User: The target is a fibronectin type-III domain-containing protein from Ovalentaria, possibly just one domain of it, and the binder is a nanobody.

Target sequence: SQNESSITLQWNKINNNISFVLQYDGTETNISSPAGDGPVIHTVTSLTAGTKYTFTLFSVLDNVRSSGVSIAAVTKPQNAEGFRSSIQDESSITLQWNKINNSTSFVLQFNGSETFISSPDGDGPVTHTVSSLTAGTRYTFTLFSVFESIRSSGVQLTAVT

Starting nanobody: QVQLQESGGGLVQAGGSLRLSCAVSGSFSNLYSLDWYRQAPGKQRELVASLTKDGRTAYADSVKGRFTITRDNAKNTVYLQMNSLKPEDTAVYYCHAAYEYLGPVEFYFIYWGQGTQVTVSS

Modelled complex:
């Protein structure tokens, strides 16, 4: 699947003489005031997952811009790749997955508990050991990527002690 | 349109307690999460505690068991109860909110407060 996302932005129409400029990610888009009474609606496409965007909206009259209004938004991060168990014994399971970047952390969920795991400083895989487990027991783990407190959809792994 | 205003920071001796408050202007109806971050001098801002709209919590390991995030829907306020404070907890604490975009693409609007200083002396 694609890492692309879109967002529909909405703001109040001022009048037919006022147009708008939407600035984000180093680009600008000119937006005419619609003819009707409803809000101005604009869809931005091709956004990257797990990314923060700042949108700045300017009102324009006779080629003169307002000072602008900004809003920050975040796209949902993708799940971590490579989620796997690497070492198991009768009371513990060591889990691994691929680091995404320094700004993306993780939450590991199992048995109704959640553990926050920071992105490691190095380039190697993220490793986490779950201890105090019951021998011969099947456990299901769900791993979420977290960016700006937004979680990915989650990826599951089942392992036996 | 959403504004976040922190309060309750200050100077406290090690082992002491503080409760931070964050007043949120706006409805909780599209809320995804309310969170506390902190930033110590010379360090990156880090997530301390998170509370989702359905009540699930997550905490950084360094504060687990000592800090508790709660909210009061009637007052549109989120709290961070900080117990057993250590000098290492000294930082500017920021309130953070994420709101769901209700469309075909999962997208979230992000709001930050101005921050409140917490200083823990030995």
């Amino acid at each position: 699947s694609q890492n692309e996302s879109s967002i529909t932005l909405q703001w109040n129409k001022i009048n037919n003489n006022i147009s708008f400029v939407l600035q984000y990610d180093g680009t600008e888009t000119n937006i005419s005031s619609p003819a009707g009474d409803g809000p101005v609606i604009h869809t931005v496409t091709s956004l990257t997952a797990g990314t923060k965007y700042t949108f700045t909206l300017f009102s324009v009259l006779d080629n003169v811009r307002s000072s602008g209004v900004s809003i920050a938004a975040v796209t949902k991060p993708q799940n971590a790749e490579g989620f796997r168990s690497s070492i198991q014994d009768e009371s513990s399971i060591t889990l691994q997955w691929n680091k995404i970047n320094n700004s993306t952390s993780f939450v590991l969920q199992f048995n109704g508990s959640e553990t926050f795991i920071s992105s490691p400083d190095g380039d190697g895989p993220v490793t986490h050991t779950v201890s105090s487990l019951t021998a011969g027991t099947r456990y299901t783990f769900t791993l979420f990527s977290v960016f700006e407190s937004i979680r990915s959809s989650g990826v599951q792994l089942t392992a036996v002690t | 349109q959403v504004q976040l205003q922190e309060s309750g920071g200050g100077l406290v001796q090690a082992g002491g307690s503080l409760r931070l408050s964050c007043a949120v202007s706006g409805s909780f109806s599209n809320l995804y999460s309310l969170d506390w971050y902190r930033q110590a001098p010379g360090k990156q801002r880090e997530l301390v505690a998170s509370l989702t709209k359905d009540g699930r919590t997550a905490y950084a390991d360094s504060v687990k068991g000592r800090f508790t995030i709660t909210r009061d829907n009637a007052k549109n306020t989120v709290y961070l109860q900080m117990n057993s404070l250590k000098p290492e907890d000294t930082a500017v604490y920021y309130c953070h909110a994420a709101y769901e975009y209700l469309g075909p693409v999962e997208f979230y609007f992000i709001y930050w407060g101005q921050g409140t200083q917490v200083t823990v002396s030995s």

How does this design sit on the target?

Reply: The prediction settles on no reliable placement for it. All structures and binding effects here are computed, and none is an experimental finding. Residues are numbered sequentially along each chain, without an antibody numbering scheme.

User: The first round changes the binder's S to G at position 33, in CDR1, and V to P at position 105, in CDR3. What happens?

Reply: The modelled interface is essentially unchanged, so the start remains the working design. Glycine loosens a backbone and proline stiffens it, but neither version has a dependable pose to interpret.

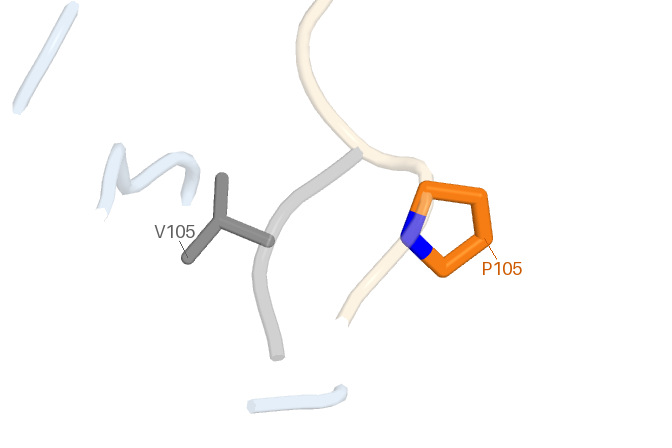
V to P at position 105, with the old binder overlaid on the new pose, old side chain gray and new orange; target residues, otherwise blue, are too distant to draw. Only one of the repeated predictions is pictured each time, with dashes for its possible hydrogen bonds; the discussion ignores those that don't recur across predictions.

User: What about Y to E at position 32, in CDR1, with I to H at position 110, in CDR3?

Reply: The modelled interface deteriorates, and both are dropped. Each makes its position more polar, but with the placement still uncertain, contacts cannot explain the result.

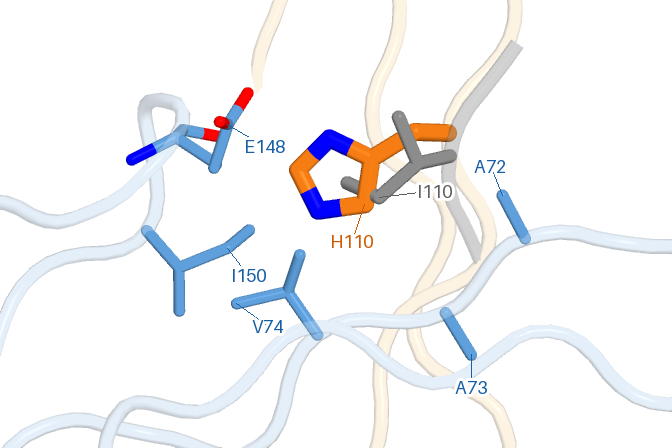
I to H at position 110, with target A72, A73, V74, E148 and I150.

User: And F to I at position 107, in CDR3?

Reply: The modelled interface improves, making this the working design. A credible pose emerges, with binder I107 resting against target I7 and T75. The smaller, branched side chain may fit these strands better than an aromatic ring.

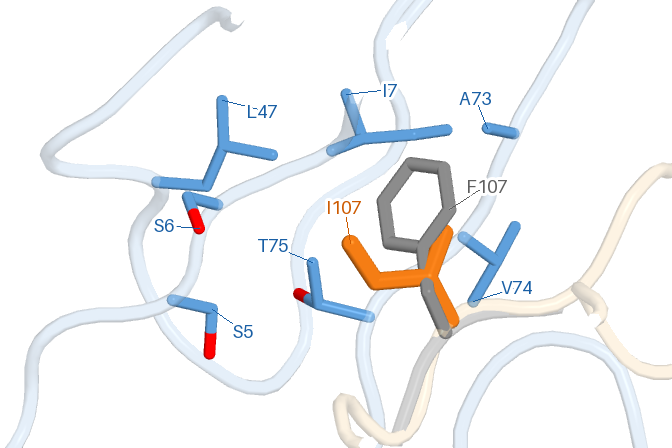
F to I at position 107, with target I7, A73, V74 and T75.

User: Next come R to K at position 56, in CDR2, and I to R at position 110.

Reply: The modelled interface deteriorates sharply, and the pair is discarded. The pose becomes uncertain again. Binder I110 had lain against target A72 and V74, hydrogen bonding backbone to backbone with A72, and a long, charged arginine may suit that surface poorly. Lysine, meanwhile, retains the positive charge that binder R56 held near target R151.

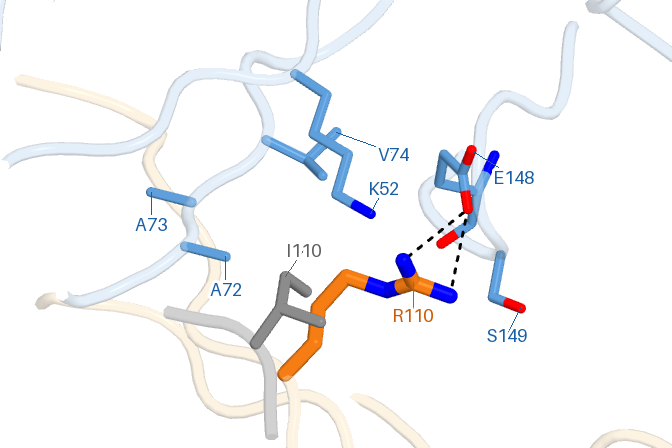
I to R at position 110, with target K52, A72, V74 and E148.

User: How about T to Q at position 57, in CDR2, and Y to L at position 101, in CDR3?

Reply: Here the modelled interface deteriorates, so neither stays. No clear pose survives. Binder T57 only grazed target E114, whereas Y101 contacted target I7 and hydrogen bonded to the T8 backbone. Leucine's side chain cannot make that bond, which may matter if nothing replaces it.

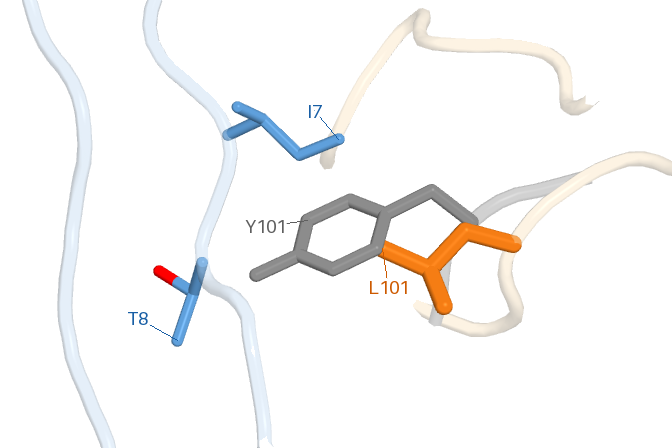
Y to L at position 101, with target I7 and T8.

User: What follows from E to D at position 106, in CDR3, with I to T at position 110?

Reply: The modelled interface improves, and both enter the working design. Binder D106 loses glutamate's salt bridge to target K76 but keeps the backbone bond and packing. Binder T110 retains its hold on the target A72 backbone and V74, while adding a hydrogen bond to E148. Binder H96 also bonds to E148, and A58 meets target F116. Threonine plausibly suits this boundary between nonpolar and charged surface, though its share is not isolated.

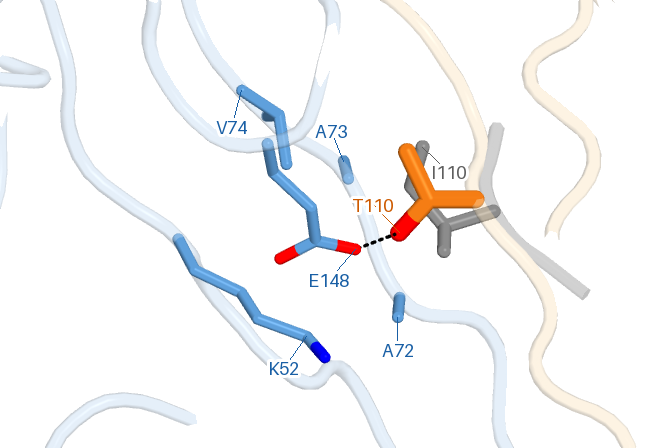
I to T at position 110, with target A72, V74 and E148.

User: Then Y to N at position 32, with Y to M at position 59, in CDR2?

Reply: A large deterioration of the modelled interface leaves the working design as it is. Binder Y32 lay against target I150 and bonded to the R151 backbone; the shorter asparagine only skims that loop. Position 59 makes slight contact either way. The binder's A58 also leaves target F116, and its T110 leaves E148, suggesting a wider disturbance.

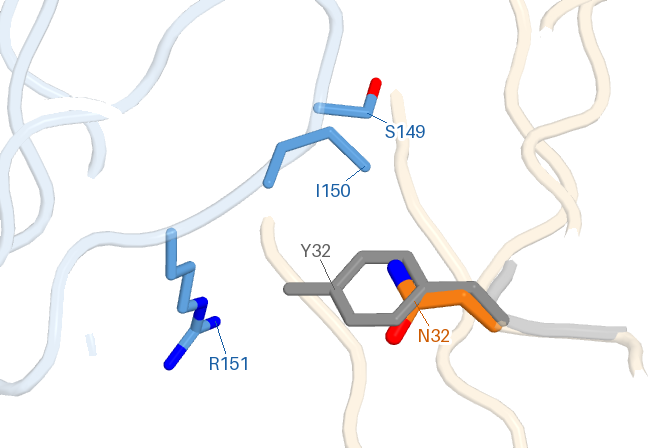
Y to N at position 32, with target S149, I150 and R151.

User: What does H to M at position 96, at the base of CDR3, do?

Reply: The modelled interface deteriorates severely, so histidine stays. Its ring pressed against target E148 and hydrogen bonded to it, while methionine offers no comparable donor and makes only glancing contact. Binder T110 loses E148 too, and A58 loses target F116. Since this substitution stands alone, H96 appears to support the surrounding interface.

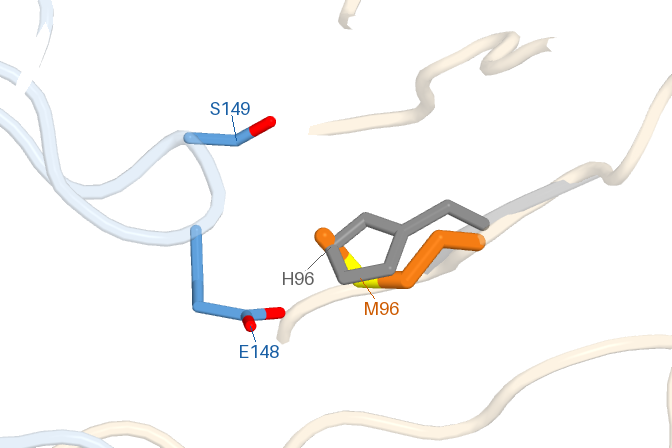
H to M at position 96, with target E148 and S149.

User: Now Y to S at position 101 and P to S at position 104, both in CDR3?

Reply: With these, the modelled interface improves, and both are carried forward. Binder S101 gives up tyrosine's bond to the target T8 backbone and has no consistent contact. However, where proline merely brushed target S6, binder S104 nestles against I7 and bonds to the T8 backbone. The job seems to pass between positions, which could explain why losing tyrosine is tolerated here.

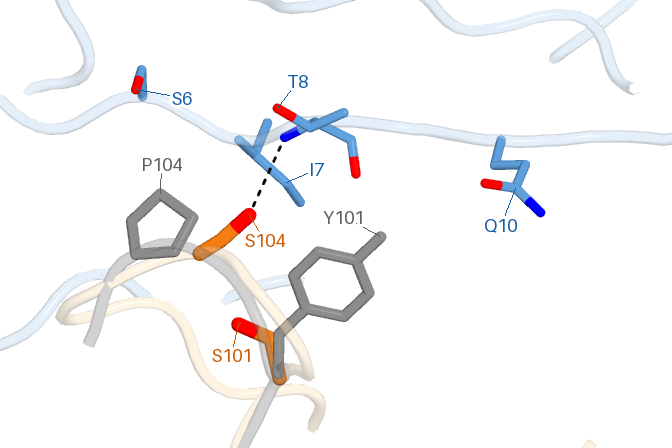
P to S at position 104 and Y to S at position 101, with target S6, I7, T8 and Q10.

User: What about A to L at position 58, in CDR2, with V to P at position 105?

Reply: The modelled interface improves, and the working design takes both. Alanine reached target F116, while the larger leucine covers E114 as well, although binder K64 loses its bond to the E114 backbone. Position 105 remains peripheral, near target S6. Fuller packing or a stiffer CDR3 could account for the gain.

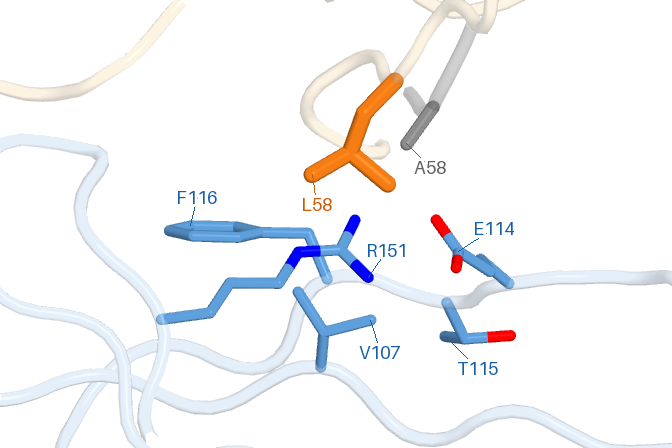
A to L at position 58, with target V107, E114, F116 and R151.

User: And S to Y at position 33 with D to S at position 35, both in CDR1?

Reply: The modelled interface deteriorates greatly, and neither is kept. Tyrosine turns a faint touch on target S149 into packing across S149, I150 and R151, and binder S35 preserves aspartate's bond to S149. Binder I107 even gains target T75. Yet binder Y32 loses its bond to target R151, and H96 and T110 lose theirs to E148. The added bulk may displace this target loop.

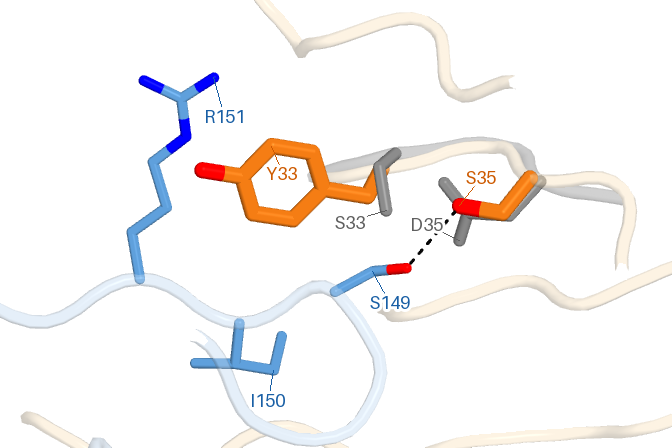
S to Y at position 33 and D to S at position 35, with target S149, I150 and R151.

User: Suppose the round makes L to A at position 58 and S to P at position 104?

Reply: That brings a steep deterioration in the modelled interface, so leucine and serine remain. Alanine keeps target F116 but not E114, whose backbone regains binder K64. Proline, lacking a hydrogen bond donor, loses target I7 and T8, and binder position 101 no longer has a tyrosine to compensate. Either loss could contribute.

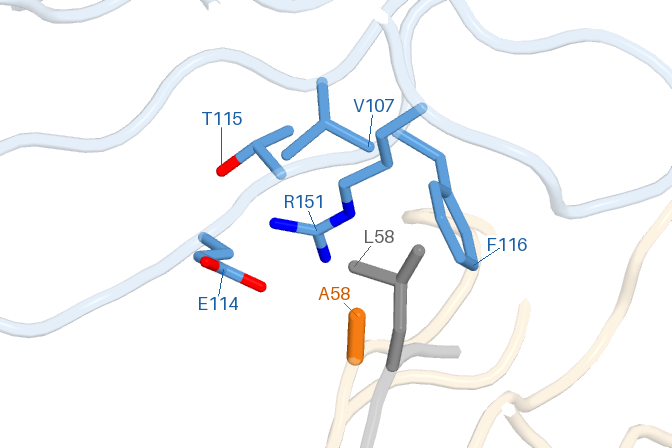
L to A at position 58, with target V107, E114, F116 and R151.

User: Next are R to W at position 56 and I to L at position 107.

Reply: The modelled interface deteriorates, and the pair is set aside. Binder R56 by now forms a salt bridge with target E114, which tryptophan trades for uncharged contact with G112 and E114. Leucine, branching differently from isoleucine, shifts from target S6 and I7 to I7 and A73. Packing is also lost between binder L58 and target F116, binder D106 and target K76, and binder F109 and target I7.

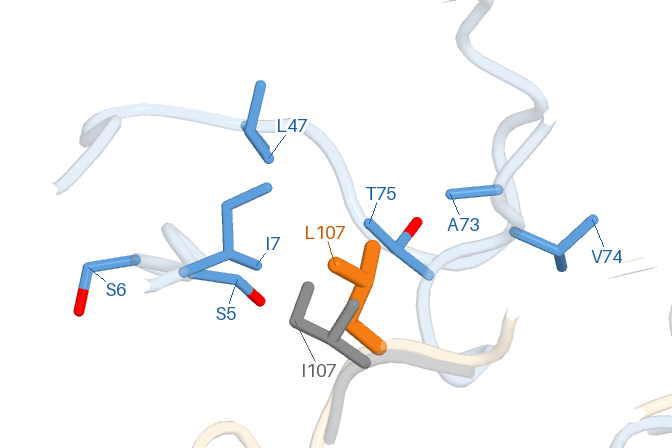
I to L at position 107, with target S6, I7, A73 and T75.

User: What about F to W at position 109, in CDR3?

Reply: The modelled interface holds about level, and phenylalanine stays. Both rings cover target I7, I71 and A73, with tryptophan also reaching L9. This hydrophobic patch apparently accepts a larger ring without rewarding it.

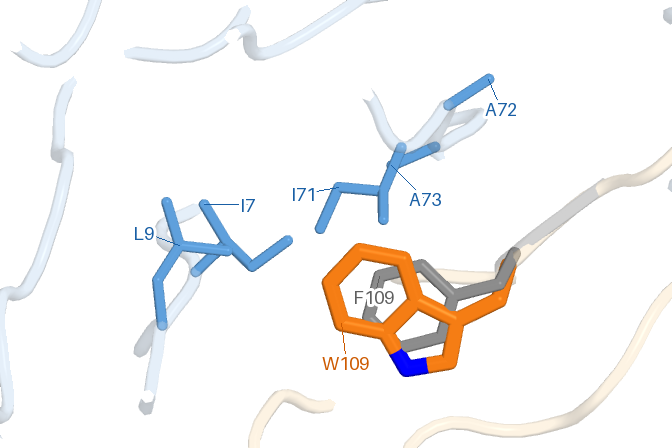
F to W at position 109, with target I7, L9, I71 and A73.

User: And D to H at position 106?

Reply: There is little change in the modelled interface, so the working design keeps aspartate. Either residue lies against target K76 and bonds to it backbone to backbone, suggesting that negative charge is dispensable here.

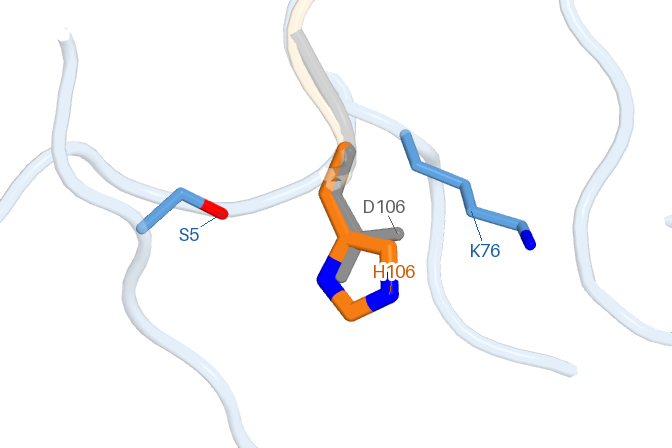
D to H at position 106, with target S5 and K76.

User: How does S to P at position 104 fare with T to L at position 110?

Reply: The modelled interface deteriorates markedly, and both are rejected. Proline again loses target I7 and T8. Leucine keeps the backbone bond to target A72 and contact with V74 and E148, but lacks threonine's hydroxyl for bonding to E148. Binder H96 also lets go of E148, and L58 of target E114.

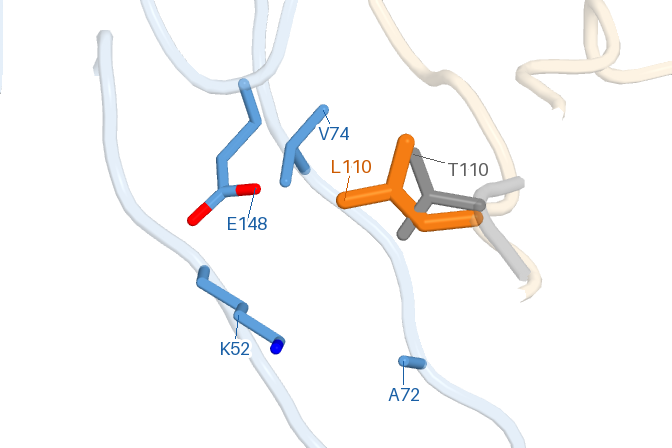
T to L at position 110, with target K52, A72, V74 and E148.

User: And S to P at position 104 with T to N at position 110?

Reply: Again the modelled interface deteriorates heavily, and neither is adopted. Asparagine bonds to target E148 and its backbone but loses the A72 backbone bond, while binder H96 and W112 lose their bonds to E148. Proline also forfeits target I7 and T8, so asparagine's own effect remains uncertain.

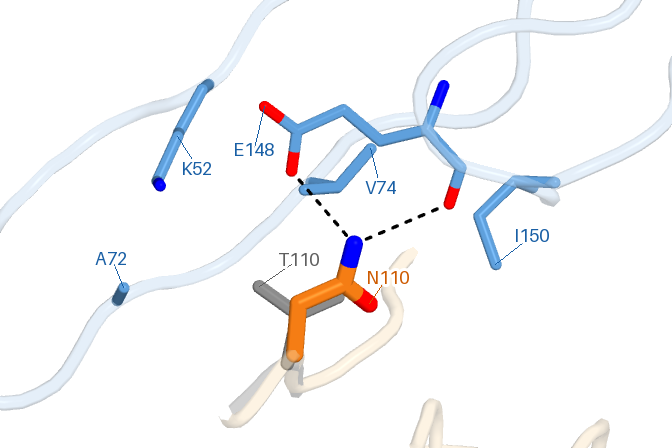
T to N at position 110, with target A72, V74, E148 and I150.

User: Which design comes out best overall?

Reply: The working design, whose modelled interface is confidently placed and greatly improved over the start. It carries L58, S101, S104, P105, D106, I107 and T110.

Final nanobody: QVQLQESGGGLVQAGGSLRLSCAVSGSFSNLYSLDWYRQAPGKQRELVASLTKDGRTLYADSVKGRFTITRDNAKNTVYLQMNSLKPEDTAVYYCHAAYESLGSPDIYFTYWGQGTQVTVSS

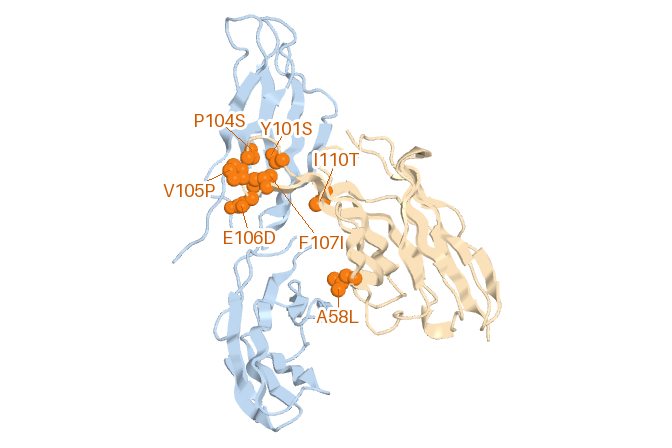
The final complex, target pale blue and binder pale orange, with side chains that differ from the start as orange spheres.

User: What does this target want from a binder?

Reply: The predictions favor a CDR3 running alongside the target's strand, with binder positions 106, 108 and 110 bonding to the backbones of target K76, V74 and A72. Around target I7, they favor isoleucine at binder position 107, an aromatic ring at 109 and a donor such as S104 for the target T8 backbone. Position 106 is more permissive.

At the target loop from E148 to R151, they favor polar partners: binder H96, T110 and framework W112 for E148, and binder D35 and framework Y37 for S149, with binder Y32 covering target I150. Binder L58 and framework L47 supply hydrophobic contact with target F116, while binder R56 offers positive charge to target E114.

They disfavor methionine at binder position 96 and phenylalanine at 107. Less certainly, because these come in paired substitutions, they argue against bulk at 33, replacing Y32, arginine at 110 and proline at 104 once Y101 is gone.